Changing a nanobody against a MerR family regulator

The starting design is a nanobody that lies across a helical stretch of its target, a MerR family transcriptional regulator from Lactobacillaceae, and pairs its backbone with a neighboring strand. All structures and binding outcomes here are computed predictions, and none has been measured. Numbering runs sequentially along each chain, with no antibody scheme.

Target: MLKISEMAKLADTTRRTLIFYDEKDVFKPARKTSTGYRYYTYDQLYDLMFIRGLRSLDIPLDKITVSYTHL

Starting nanobody: QVQLVESGGGLVQAGGSLRLSCAASGFTSSNYVMGWYRQAPGKEREFVAAIRMIRGTTYYADSVKGRFTISRDNAKNTVYLQMNSLKPEDTAVYYCAVVPLEYYNPSSGKHYWGQGTQVTVSS

Co-folded model of the target and the binder:
Amino acid sequence: MLKISEMAKLADTTRRTLIFYDEKDVFKPARKTSTGYRYYTYDQLYDLMFIRGLRSLDIPLDKITVSYTHL
Amino acid sequence: QVQLVESGGGLVQAGGSLRLSCAASGFTSSNYVMGWYRQAPGKEREFVAAIRMIRGTTYYADSVKGRFTISRDNAKNTVYLQMNSLKPEDTAVYYCAVVPLEYYNPSSGKHYWGQGTQVTVSS
Repeated sequence: MLKISEMAKLADTTRRTLIFYDEKDVFKPARKTSTGYRYYTYDQLYDLMFIRGLRSLDIPLDKITVSYTHL
Repeated sequence: QVQLVESGGGLVQAGGSLRLSCAASGFTSSNYVMGWYRQAPGKEREFVAAIRMIRGTTYYADSVKGRFTISRDNAKNTVYLQMNSLKPEDTAVYYCAVVPLEYYNPSSGKHYWGQGTQVTVSS
């Protein structure tokens, strides 16, 4: 799993942006510890890249519902 | 060369249904998203729905959630949009898009656009 700083670096974004996305339910960490640390999977990087692409098209993220599939 | 072939648009009365299809070719399988956007005259292009083709993760604009359903057929690199309970506000040109997602690729995250199909919903 990736720490929030590692995910932010890979996605060329900030920890603040990832925390904001979690708070808005747009993009949530795969795991959050009892002390509040956020962890992400490598597969989630692909979801984040798509969501960031929507922002580059000026699409408001707070109007989008995401449904994740688990295997 | 990436190519997208859209079909299924047309004229329908309010409350009716349409099913859009979009077949993609000219790329190999990888992590990619296919989706639908729409643009009404004088308005900016609006996100409608998208699906991660292999993973199955779906994204819906709140304005269509519960009325529209996105699905895929990975064997055909094809995405479908089932549009139910159509409203005059849904009138637009609907564009299919494909978004390859490879985080070490400079072209990753880029949208490749179809030519669009007209959907007209009469009151």

The binder's Val33, Ala50, Tyr59, Val99 and Leu101 surround the target's Phe50. In CDR2, Arg52 and Arg55 meet the target's acidic Asp43, and Arg52 also reaches Asp47. Each candidate is compared with the parent sequence, the best design up to that point.

The first candidate is V33E+R55Q+Y59R+L101P. Val33, Tyr59 and Leu101 touch the target's Phe50, while Arg55 forms a salt bridge with its Asp43. It underperforms badly in silico, with no reliable pose. Placing charges against a hydrophobic patch while removing a salt bridge is a plausible cause.

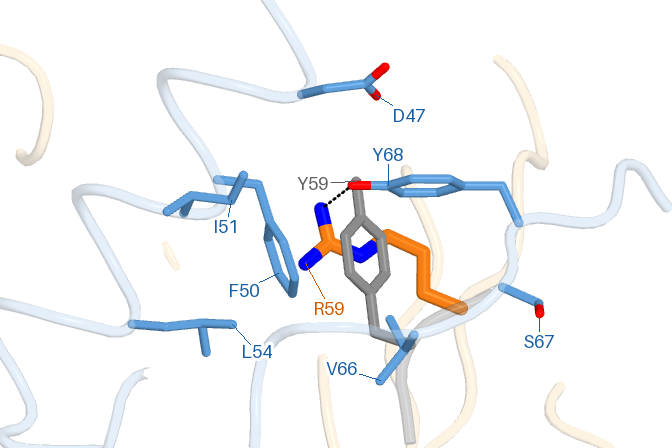
Y59R near the target's Asp47, Phe50 and Val66, with the old side chain gray, the new one orange and target residues blue. Each close-up shows one of several predicted models, with close polar atoms joined by dashes; the discussion ignores those that don't recur across predictions.

N31E+T58M changes Asn31, which rests on the target's Tyr46, and Thr58, whose backbone hydrogen-bonds to the target's Ser67. The pair outperforms the start in silico and becomes the parent sequence. Both contacts survive, and Met58 also lays its longer side chain against Ser67. That packing may help, though Glu31 could contribute too.

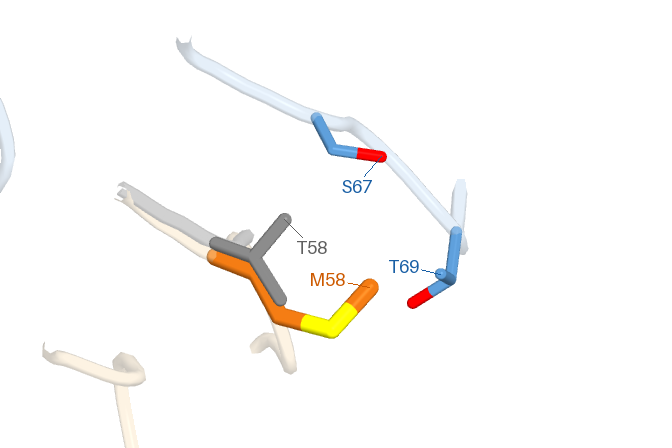
T58M beside the target's Ser67 and Thr69.

Next comes R52V+Y103R. Arg52 bridges to the target's Asp43 and Asp47, and Tyr103 leans on its Leu45 and Tyr46. In silico this falls far below the parent sequence, and no dependable pose emerges. Losing salt bridges and aromatic packing together may be too much in this setting.

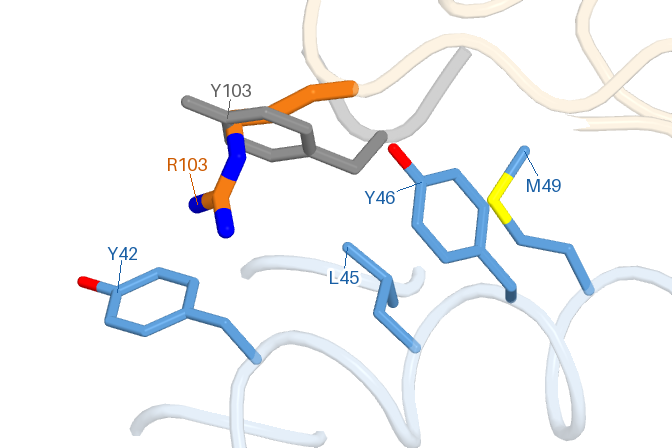
Y103R overlaid on the parent pose, by the target's Leu45 and Tyr46.

S30D+Y103R pairs the same Tyr103 mutation with one at Ser30, which only grazes the target's Tyr46. It performs about level in silico, so the parent sequence stays. Asp30 and Arg103 both contact Tyr46. Arginine seems tolerable at 103, which suggests it did not sink the previous candidate alone.

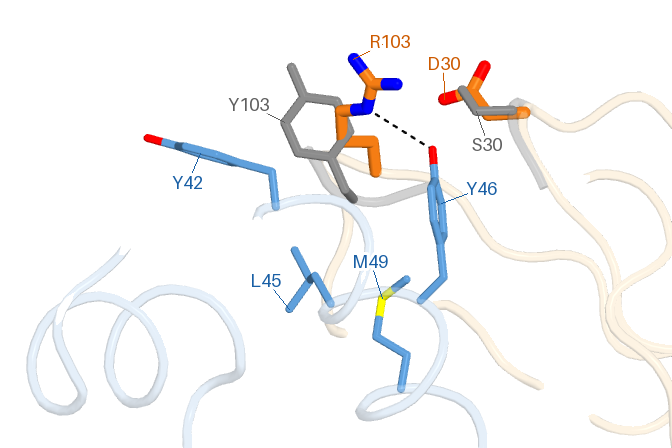
Y103R and S30D around the target's Tyr46, Leu45 and Met49.

V33I+M58T+P100S enlarges Val33 against the target's Phe50, reverts Met58 beside its Ser67, and replaces Pro100, which has no lasting contact. The candidate underperforms heavily in silico and has no trustworthy pose. The start docked with Thr58, so crowding at 33 or a looser CDR3 is more suspect.

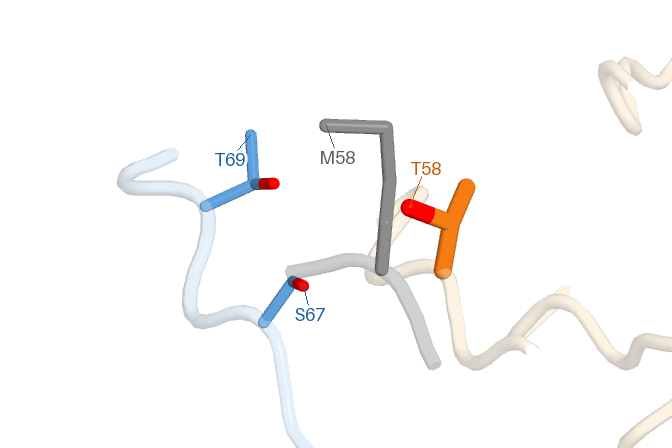
M58T next to the target's Ser67 and Thr69.

L101K+P106T+S108P reworks CDR3, where Leu101 sits on the target's Tyr46 and Met49, Ser108 brushes Met49, and Pro106 has no steady partner. It underperforms by a wide margin in silico, without a convincing pose. Lysine may suit that nonpolar surface poorly, and moving a proline could reshape the loop.

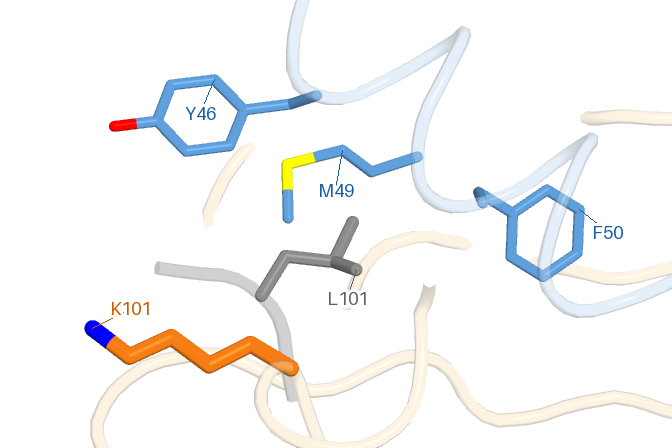
L101K facing the target's Tyr46, Met49 and Phe50.

In E31Y+R55V+T57Y+Y103R, the outgoing Glu31 and Tyr103 touch the target's Tyr46, Arg55 pairs with its Asp43, and Thr57 meets its Tyr68. The set underperforms in silico. The new tyrosines keep their predecessors' partners and Arg103 hydrogen-bonds to the target's Tyr42, but Val55 loses contact. The missing salt bridge is a likely cost.

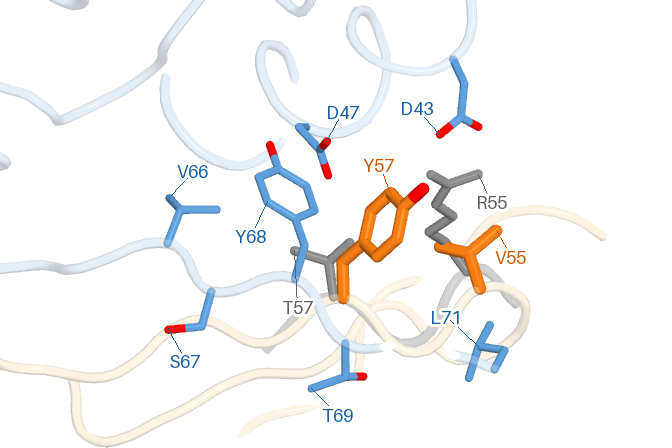
T57Y and R55V near the target's Asp43, Asp47 and Tyr68.

V33L+T57H enlarges the residues touching the target's Phe50 and Tyr68, respectively. A large underperformance follows in silico. Leu33 and His57 retain those partners, but the binder's Arg52, Arg55 and Val99 all lose packing. The extra bulk may be nudging neighbors out of place.

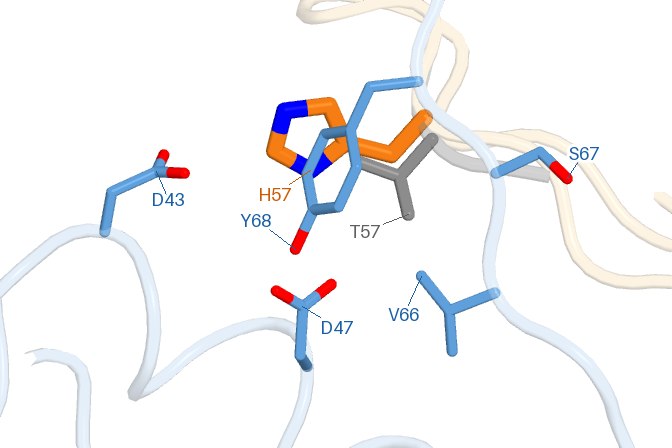
T57H among the target's Asp47, Val66 and Tyr68.

R55A+Y59F+P106E alters Arg55, partner of the target's Asp43; Tyr59, which hydrogen-bonds to its Asp47 and touches Phe50; and the unengaged Pro106. This candidate underperforms in silico. Phe59 gives up the hydrogen bond but nestles against the target's Phe50, Ile51 and Val66. Ala55 and Glu106 make no stable contact, so losing Arg55 again looks costly.

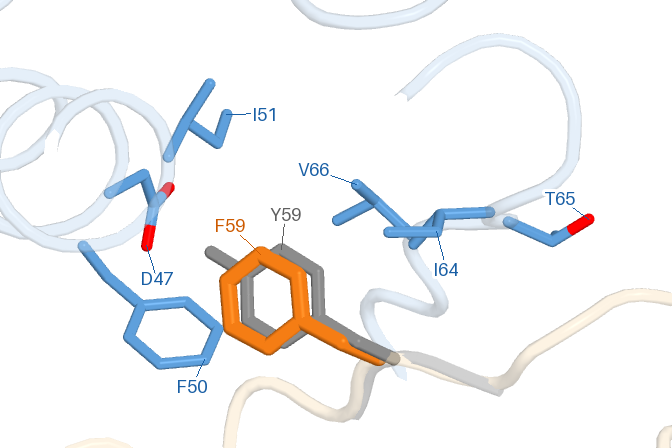
Y59F with the target's Asp47, Phe50, Ile51 and Val66.

G56L+L101G+Y103R+S108E replaces Gly56, whose backbone bonds to the target's Thr69, along with Leu101, Tyr103 and Ser108, which line its Leu45, Tyr46 and Met49. It underperforms sharply in silico, and the pose is uncertain. Glycine removes the packing side chain at 101, while leucine may strain the CDR2 turn.

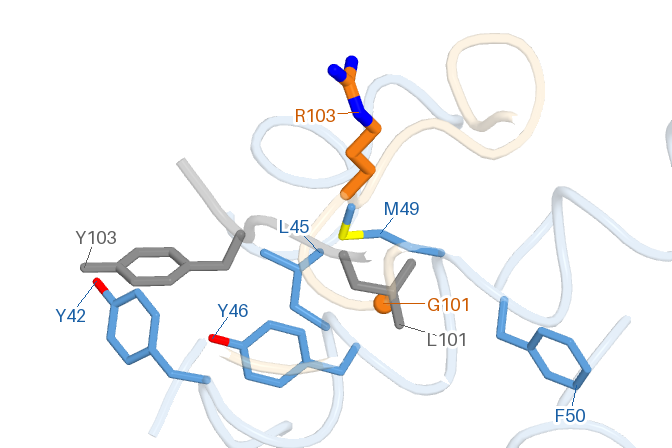
Y103R and L101G overlaid on the parent pose, by the target's Tyr46 and Met49.

M58L+E102W+Y103L+H111Y changes residues that touch the target's Ser67, Met49 (lightly), Leu45 and Tyr46, and Leu57, in that order. In silico, it underperforms the parent sequence. Most of those contacts persist, but Leu58 keeps only its backbone bond, and the binder's Arg55 and Val99 lose packing. Small losses may add up despite gains elsewhere.

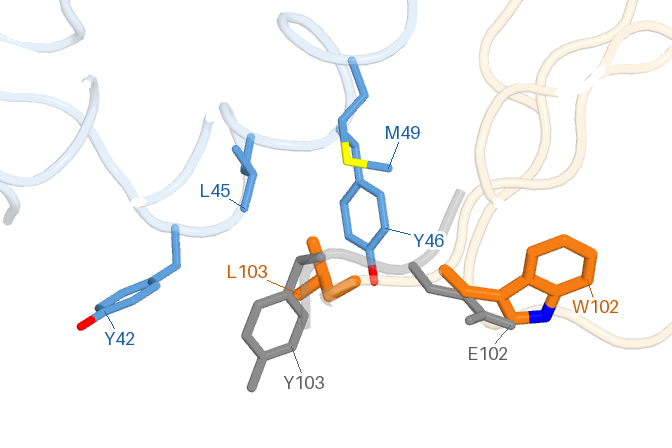
Y103L and E102W near the target's Leu45, Tyr46 and Met49.

G56R+L101R puts arginines in place of Gly56, bonded to the target's Thr69, and Leu101, on its Tyr46 and Met49. The pair greatly underperforms in silico, leaving no credible pose. A crowded turn or a charge on the hydrophobic patch could each explain it.

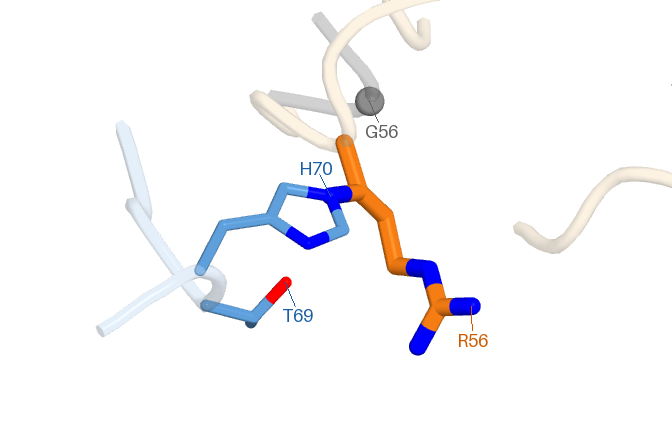
G56R beside the target's Thr69 and His70.

With T57S+L101Y+S108Y+H111N, the contacts at stake are Thr57 on the target's Tyr68, Leu101 on its Tyr46 and Met49, Ser108 grazing Met49, and His111 on its Leu57. This underperforms severely in silico and finds no settled pose. Leucine's shape may matter at 101, since an aromatic ring does not rescue this combination, but the other mutations cloud that reading.

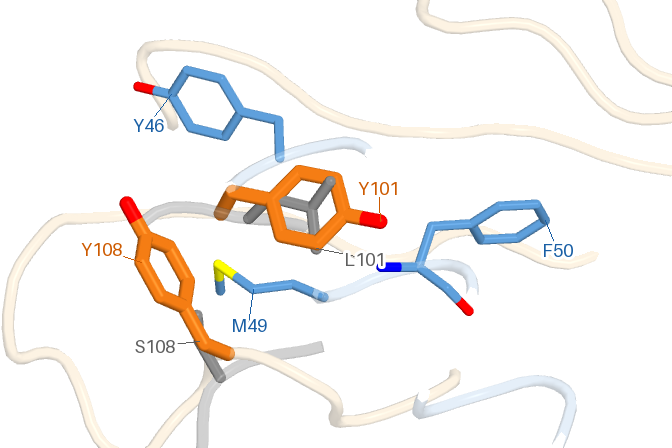
L101Y and S108Y overlaid on the parent pose, by the target's Tyr46, Met49 and Phe50.

V33A+R52V+Y59F trims Val33 beside the target's Phe50, removes Arg52's salt bridges to its Asp43 and Asp47, and strips the hydroxyl that links Tyr59 to Asp47. It outperforms in silico and is the new parent sequence. Ala33 still touches Phe50, Val52 makes only glancing contacts, and Phe59 fits against the target's Phe50, Ile51, Ile64 and Val66. Arg55 trades its Asp43 salt bridge for a bond to that residue's backbone. R52V and Y59F each appeared in losing candidates, so context matters: together with Ala33, they may let the hydrophobic surfaces fit more snugly.

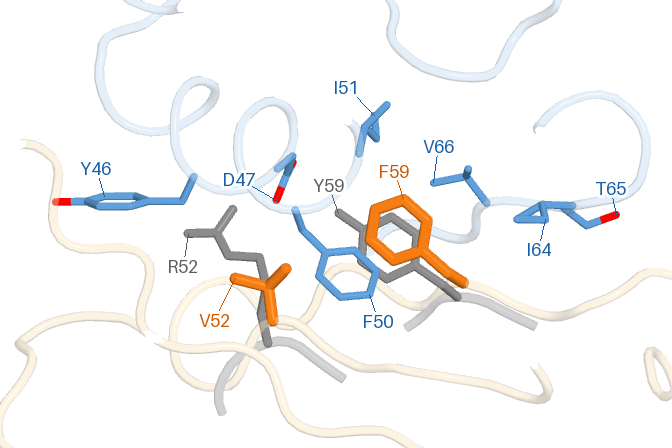
Y59F and R52V around the target's Asp47, Phe50, Ile51 and Ile64.

V99Y+Y103R+P106R+H111F turns to CDR3. Val99 touches the target's Phe50, Tyr103 its Leu45 and Met49, and His111 its Gly53 and Leu57, while Pro106 is free. The combination outperforms in silico and takes over as parent sequence. Tyr99 and Phe111 now both cover Phe50 and Gly53, while the arginines make little or no contact. Glycine leaves a helix surface open to flat rings, so the aromatics are the likelier contributors.

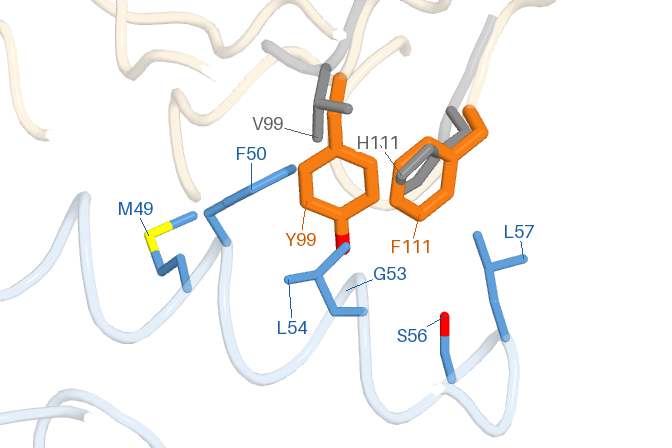
H111F and V99Y over the target's Phe50, Gly53 and Leu57.

T57R+R103I+F111Y replaces Thr57, now hydrogen-bonded to the target's Asp47; Arg103, which skims its Leu10 and Met49; and Phe111, on its Phe50, Gly53 and Leu57. It underperforms in silico. Arg57 gains a salt bridge to Asp47, Ile103 adds packing, and Tyr111 bonds to Gly53's backbone but leaves Phe50. That loss may matter, though the contacts do not clearly explain the result.

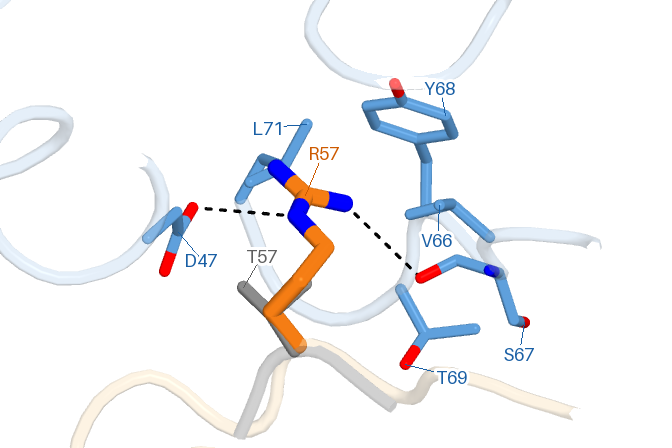
T57R by the target's Asp47, Ser67 and Tyr68.

A33R+A50G+F59Y+Y99T changes residues that all border the target's Phe50. In silico it underperforms drastically. Arg33 reaches the target's Met49 and Tyr59 bonds to its Asp47 backbone, but Gly50 hardly meets Phe50, Thr99 disengages, and the binder's Leu101 and Phe111 slip off that ring. The enclosure around it appears to come apart.

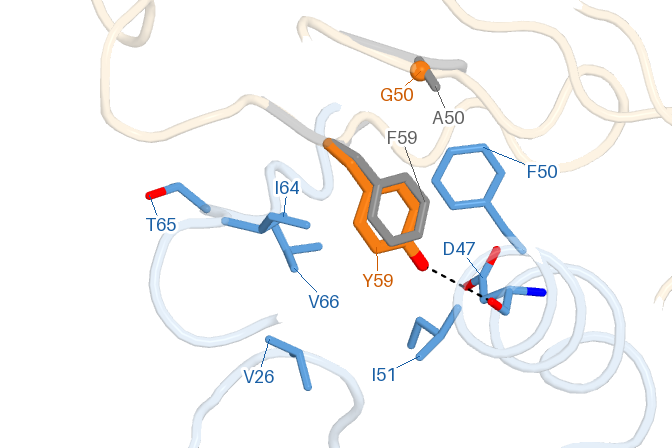
F59Y and A50G near the target's Asp47, Phe50 and Ile51.

T57Y+Y99F swaps Thr57, which contacts the target's Asp47 and Tyr68, and Tyr99, which covers its Phe50 and Gly53. The candidate strongly underperforms in silico, with no well-defined pose. Bulk at 57 has accompanied losses before and is a reasonable suspect, although Tyr99's hydroxyl may matter too.

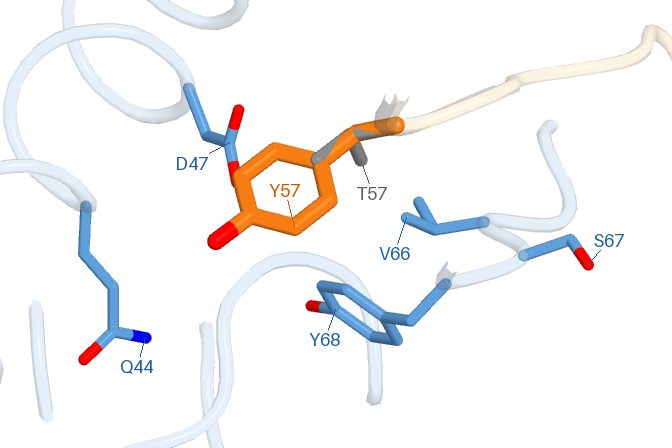
T57Y overlaid on the parent pose, near the target's Asp47 and Tyr68.

F59R+Y99R+F111L removes aromatic rings that all press on the target's Phe50. It underperforms enormously in silico and yields no reliable pose. Arginines probably make poor substitutes against such a nonpolar surface.

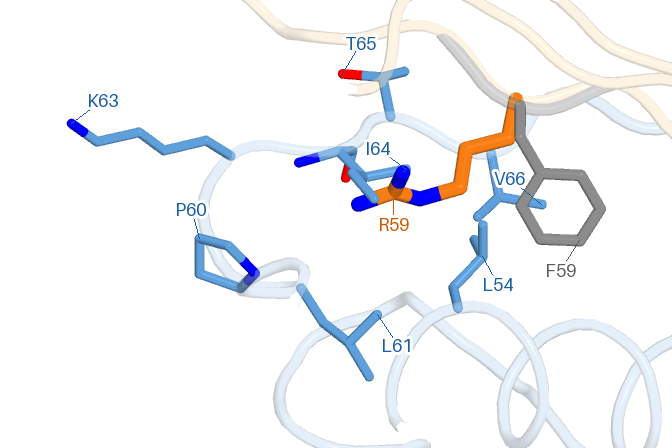
F59R overlaid on the parent pose, by the target's Leu54, Ile64 and Val66.

The best design overall carries N31E+T58M, V33A+R52V+Y59F and V99Y+Y103R+P106R+H111F. It far outperforms the start in silico, with a confidently predicted interface.

Final nanobody: QVQLVESGGGLVQAGGSLRLSCAASGFTSSEYAMGWYRQAPGKEREFVAAIVMIRGTMFYADSVKGRFTISRDNAKNTVYLQMNSLKPEDTAVYYCAVYPLERYNRSSGKFYWGQGTQVTVSS

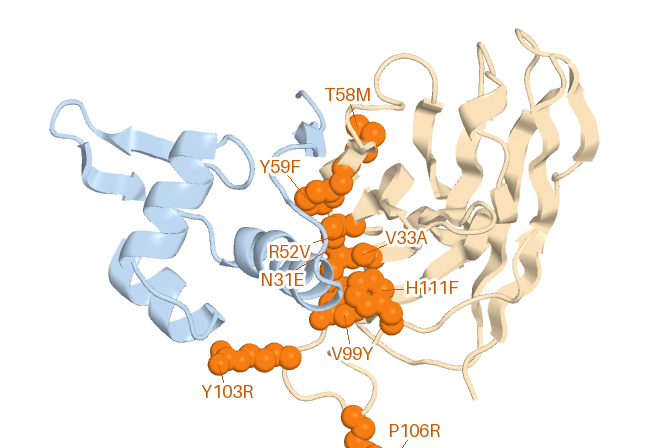
The final complex, with the target pale blue, the binder pale orange and side chains that differ from the start as orange spheres.

The predictions favor a binder that encloses the target's Phe50, using small residues at 33 and 50, phenylalanine at 59, leucine at 101, and aromatic Tyr99 and Phe111 extending over the target's Gly53. Framework Tyr37, Phe47 and Trp113 continue that cover across the target's Leu54, Leu57, Ile59 and Ile64. Binder positions 58, 60 and 62 pair their backbone with the target's Ser67, Thr65 and Lys63. At the acidic edge, the models favor Arg55 and a compact Thr57, which in the final design form a salt bridge and a hydrogen bond with the target's Asp47.

They disfavor bulk at binder positions 33 and 57, charge at 59, 99 or 101, and replacing Arg55, Gly56 or Leu101, while 103 and 106 seem more forgiving. Since mutations always came in groups, these are inferences, but they suggest that a close hydrophobic fit around the target's Phe50 counts for more in predicted binding than extra salt bridges.